The target is a dTTP/UTP pyrophosphatase from Staphylococcaceae.

Target sequence: MKLILGSQSPRRRTLLSQAGLDYEIQIPDADEKQITSSDPETKVIETARLKSSVLKIDDDAVLLTCDTVVSHNNVIYEKPDTVDDARQMIRTLSGSTHEVYSGVILKSRDFEEIIMDRTEVTFFELSDEEIEAYIHTDEPYDKAGGYGIQSFGAVFVKEIKGDYNTVMGLPLSKVYRALKKYNL

Starting minibinder: QELELTDYQRRTAEAFAALFKFFRDEFESEEEFLEKSFESYARFFRREGYSEEEAEALGRRLLKELLQ

Every structure and binding effect described here is computed, and none has been measured.

## Mutant 1: A15V

Relative to the starting design, A15V improves predicted binding. In the binder's first helix, alanine touches only the target's E129, while valine also reaches E130 and A133, probably filling spare room. Elsewhere, binder F20 picks up target T137 and binder Y8 loses its hydrogen bond to target E132, among other shifts, so the gain may not be purely local. This mutant becomes the baseline.

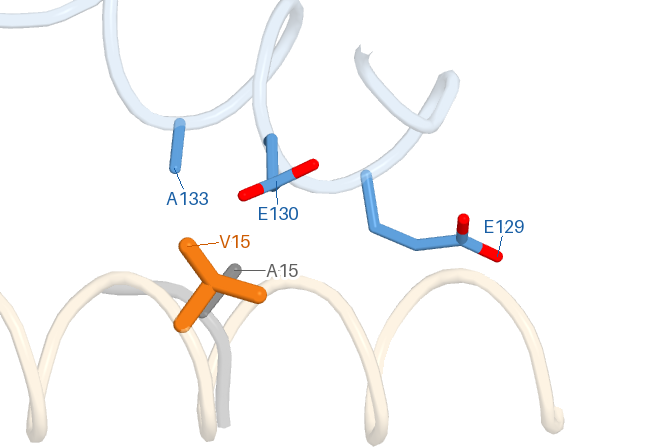
A15V beside target E129, E130 and A133, with the old side chain gray, the new one orange and target residues blue. Here and below, any dashes link polar atoms that lie close in one sampled model; the description keeps to bonds found in a majority of the models.

## Mutant 2: F20L

With F20L, the modelled complex seems far more loosely bound. F20, further along the first helix, rests against the target's T137 and F152. Leucine is still hydrophobic but lacks the broad, flat ring, which may be what this surface needs. No reliable binding mode emerges, and we keep phenylalanine.

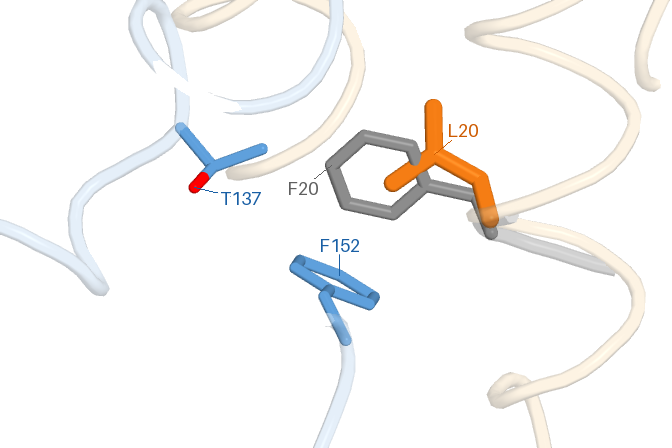
F20L with target T137 and F152.

## Mutant 3: Y8K

Against the target, Y8K makes for a worse predicted binder. The tyrosine, early in the first helix, lies across target D128, E129 and E132. Lysine looks a natural partner for those acids, yet it only grazes E129, and binder F44 loses touch with E132. The ring's packing seems worth more than a flexible positive charge, so Y8 stays.

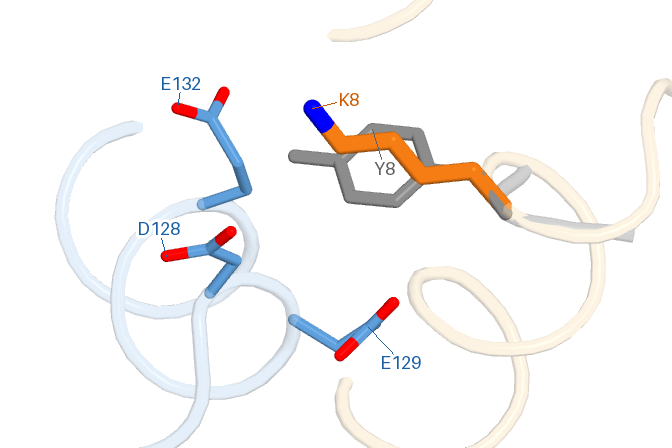
Y8K with target D128, E129 and E132.

## Mutant 4: F27N

F27N probably brings a large impairment, with no convincing complex predicted. F27 sits in the loop after the binder's first helix and leans on the target's F152. A small polar amide is presumably a poor substitute for that contact between rings. The baseline stands.

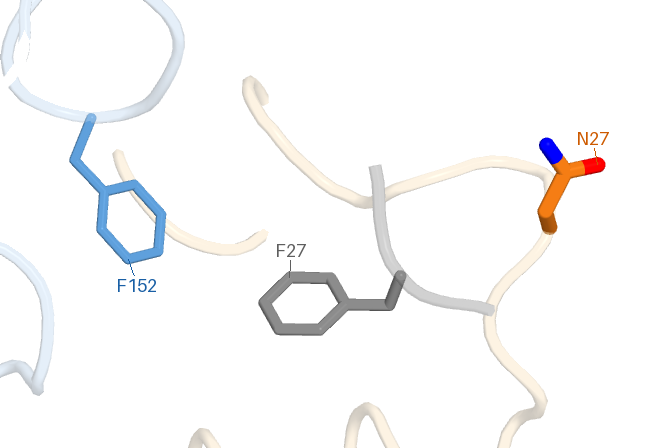
F27N laid onto the baseline's pose, near target F152.

## Mutant 5: F27E

Predicted binding deteriorates sharply with F27E, and the binder's placement is again uncertain. Glutamate would offer a charge to the target's nonpolar F152, but neutral asparagine also fares badly, so losing the hydrophobic ring is the simpler explanation. F27 remains.

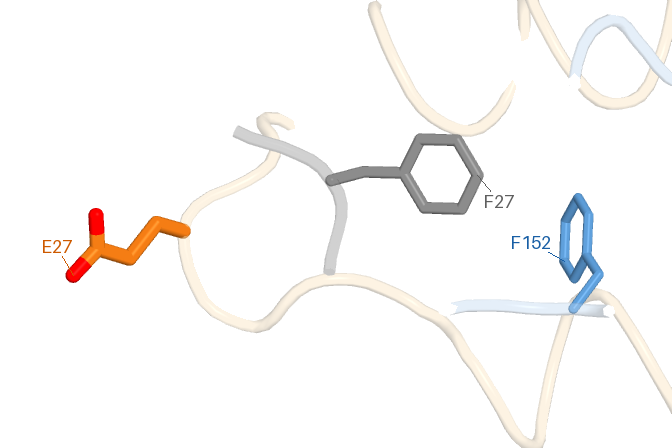
F27E superimposed on the baseline's pose, near target F152.

## Mutant 6: V15Y

V15Y leaves the modelled complex looking more loosely bound. Tyrosine keeps valine's contacts with target E129 and E130 but misses A133, while binder T12 loses E129 and binder F20 loses T137. If alanine underfills this spot, tyrosine appears too bulky to settle into it. We stay with valine.

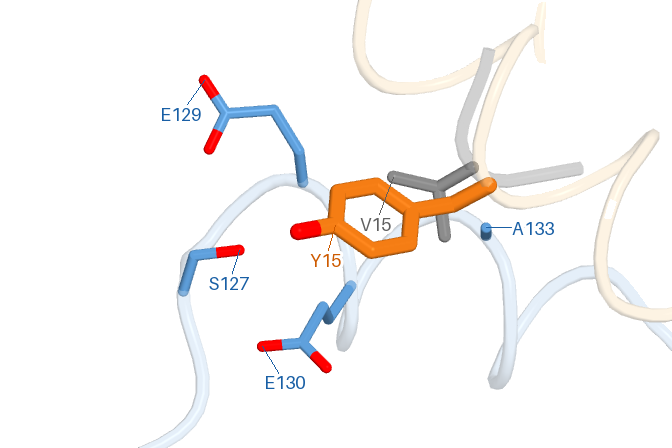
V15Y with target E129, E130 and A133.

## Mutant 7: R11I

R11I makes for a much worse binder in the prediction. From the first helix, R11 lies along the target's E129 and forms a salt bridge with it. Isoleucine has neither the charge nor the reach, which may be why no dependable complex is found. The change is dropped.

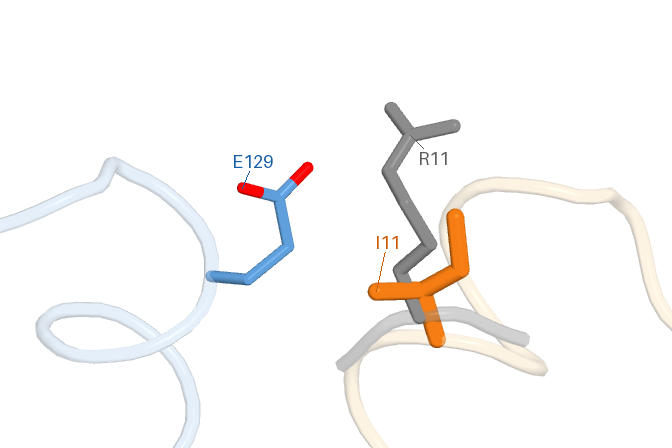
R11I with target E129.

## Mutant 8: R11H

R11H is a probable impairment of binding. Histidine still packs against target E129, but the salt bridge is gone, as one would expect of a shorter, mostly neutral side chain. Contact alone apparently cannot replace the charge pair, and arginine stays.

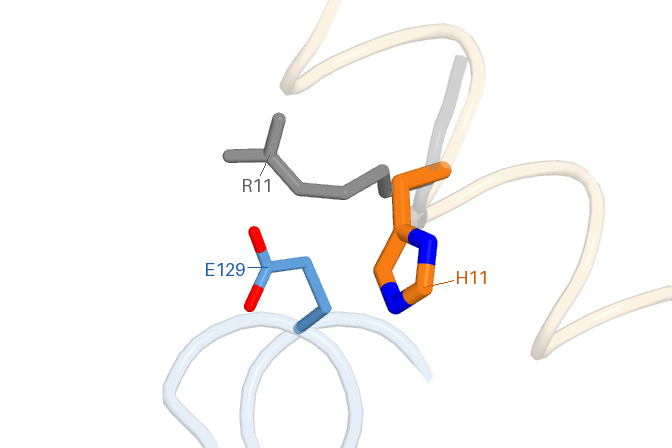
R11H with target E129.

## Mutant 9: F20I

Relative to the baseline, predicted binding deteriorates with F20I. Isoleucine holds on to target F152 but lets go of T137. Binder F16 shifts from target H136 to T137, and binder E26 gains a hydrogen bond to target S151, without making up the loss. Both aliphatic replacements point to a preference for the ring, though the contacts do not explain why leucine suffers more. F20 is retained.

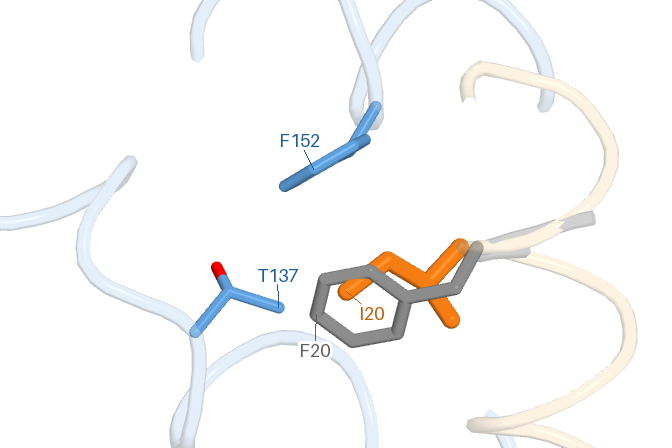
F20I with target T137 and F152.

## Mutant 10: T12N

With T12N, the complex is predicted to be far more loosely bound and has no well-defined arrangement. T12, in the first helix, nestles against target E129, E132 and A133. Asparagine gives up threonine's methyl group and branched shape for a polar amide, which probably fits this close-packed spot poorly. We keep threonine.

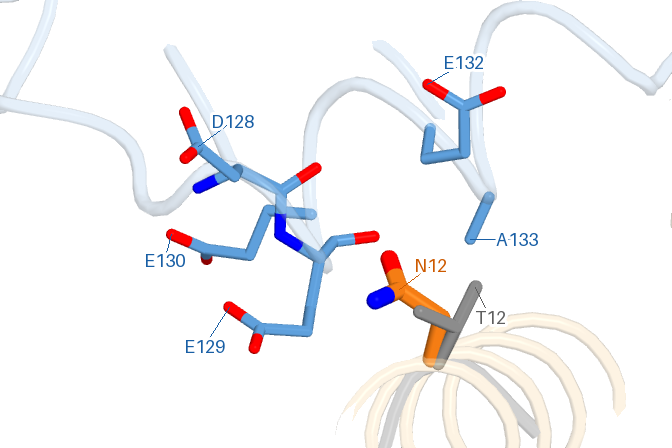
T12N laid onto the baseline's pose, with target E129, E132 and A133.

## Mutant 11: T12K

T12K also makes for a far worse predicted binder, without a trustworthy docking position. The target's E129 and E132 might seem to invite lysine, but threonine also sits against A133, where there is probably little room for a long, charged chain. The baseline is unchanged.

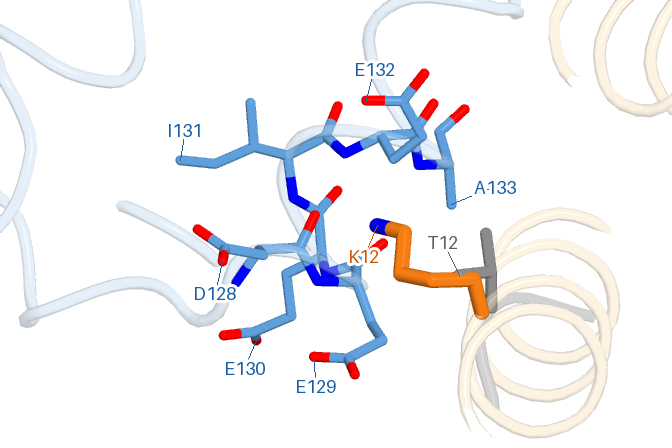
T12K superimposed on the baseline's pose, with target E129, E132 and A133.

## Mutant 12: R11Y

For R11Y, a large impairment is probable, and the model cannot place the binder with confidence. Tyrosine cannot reproduce arginine's salt bridge to target E129. Every replacement tried here gives up that charge pair and does worse, although why histidine is better tolerated is unclear. R11 stays.

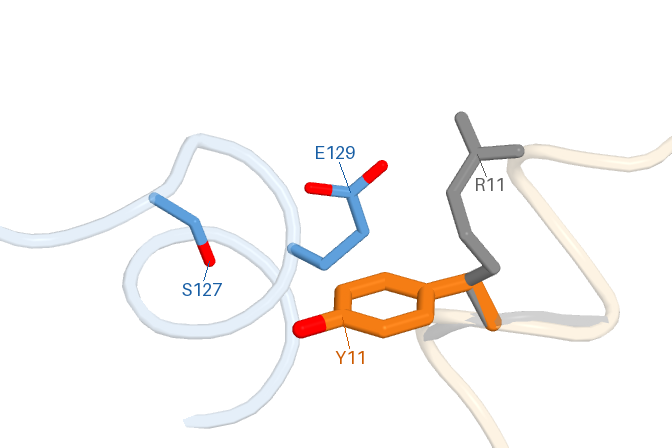
R11Y laid onto the baseline's pose, with target S127 and E129.

## Mutant 13: R43T

Predicted binding weakens with R43T. From the binder's second helix, R43 packs against target H136, hydrogen-bonds to its backbone and forms a salt bridge with D138. Threonine keeps only the packing. An unfavorable approach of binder E39 to D138 also disappears, but that seems too little to repay the lost polar contacts. Arginine is kept.

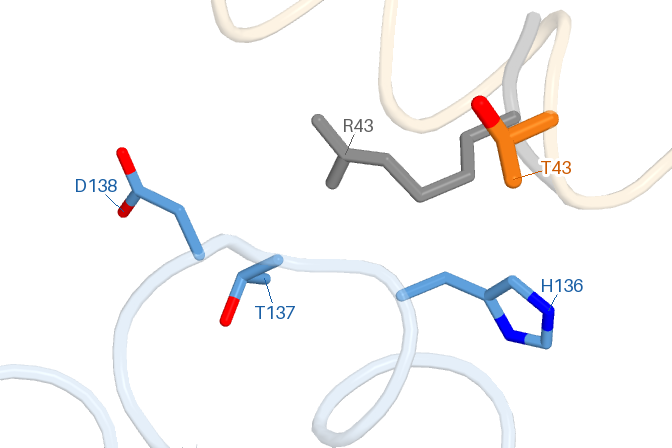
R43T with target H136, T137 and D138.

## Mutant 14: R47S

With R47S, the modelled complex seems much more tightly bound. R47, a turn further along the second helix, touches target V83 and H136 and pairs with D84, but also comes close to the target's positive R87. Serine withdraws from V83, D84 and R87, stays against H136 and adds a hydrogen bond to it. Relief of repulsion and the new bond plausibly outweigh both the lost salt bridge and binder F20's lost contact with target T137. This is the new baseline, carrying A15V+R47S.

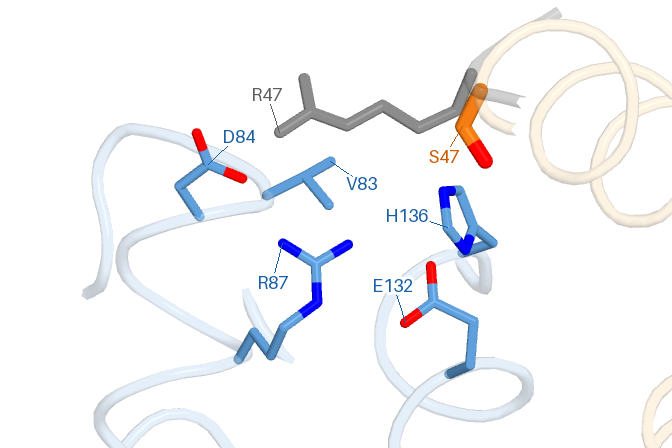
R47S with target V83, D84, R87 and H136.

## Mutant 15: T12I

Against the target, T12I is expected to make a worse binder. Isoleucine preserves threonine's contacts with target E129, E132 and A133, but binder Y8 loses its packing on E129 and E132, and binder R11 loses its packing on E129. A new hydrogen bond from binder R43 to the backbone of target T137 does not compensate. The branched shape may explain why it fares better than asparagine or lysine, while its extra bulk seems to displace the neighbors. T12 remains.

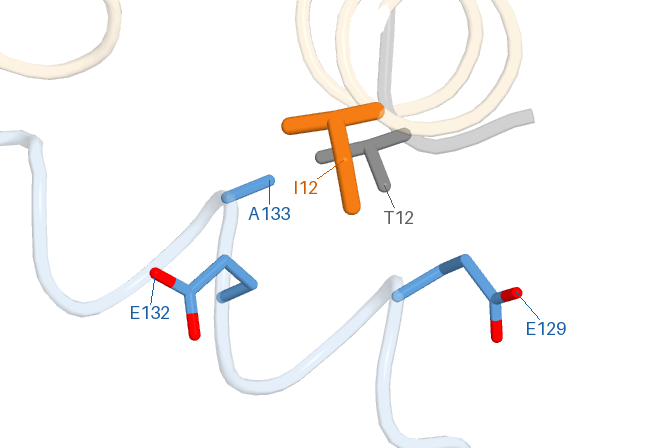
T12I with target E129, E132 and A133.

## Mutant 16: F16I

F16I is a probable improvement in binding. In the first helix, phenylalanine touches target A133 and H136, whereas isoleucine keeps only A133, and binder F20 regains target T137. The smaller side chain may let its neighbors seat better, though the contacts alone do not settle the reason. The change is carried forward.

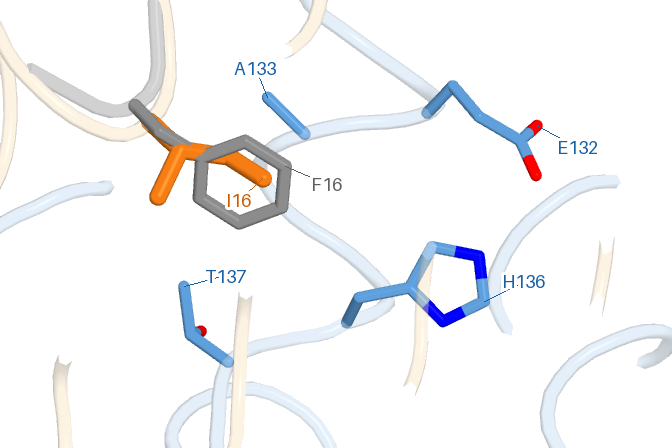
F16I with target A133, H136 and T137.

## The resulting design

The best design overall is A15V+R47S+F16I. It is predicted to bind far better than the starting minibinder, with a confidently modelled interface.

Final sequence: QELELTDYQRRTAEVIAALFKFFRDEFESEEEFLEKSFESYARFFRSEGYSEEEAEALGRRLLKELLQ

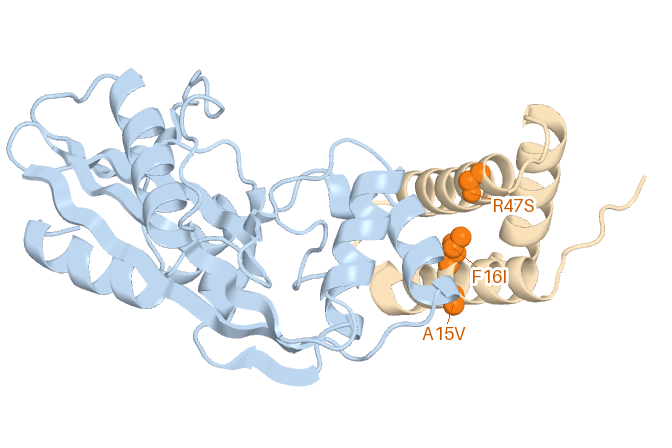
The whole final complex, with the target pale blue, the binder pale orange and the side chains changed by A15V+R47S+F16I as orange spheres.

## What the target wants

Along the target helix running from D128 to H136, the predictions favor close fit from the binder's first helix. That means a tyrosine ring at position 8, an arginine at 11 to pair with target E129, and compact, branched side chains against target A133: threonine at 12, valine at 15 and isoleucine at 16. The surface is acidic, but lysine at 8 or 12 is disfavored, as is extra bulk at 12 or 15.

Around the target's F152, the predictions favor keeping phenylalanine at binder positions 20 and 27, and avoiding leucine or isoleucine at 20 and polar or charged residues at 27. Binder L19 and F23 also cover this patch, though neither is varied here.

On the binder's second helix, the predictions favor arginine at 43, reaching the target's H136 backbone and D138, with the untested K36, S40 and F44 making contacts nearby. At 47 they prefer a small serine that hydrogen-bonds to target H136. A long positive side chain there is best avoided, probably because reaching the target's D84 also brings it close to R87.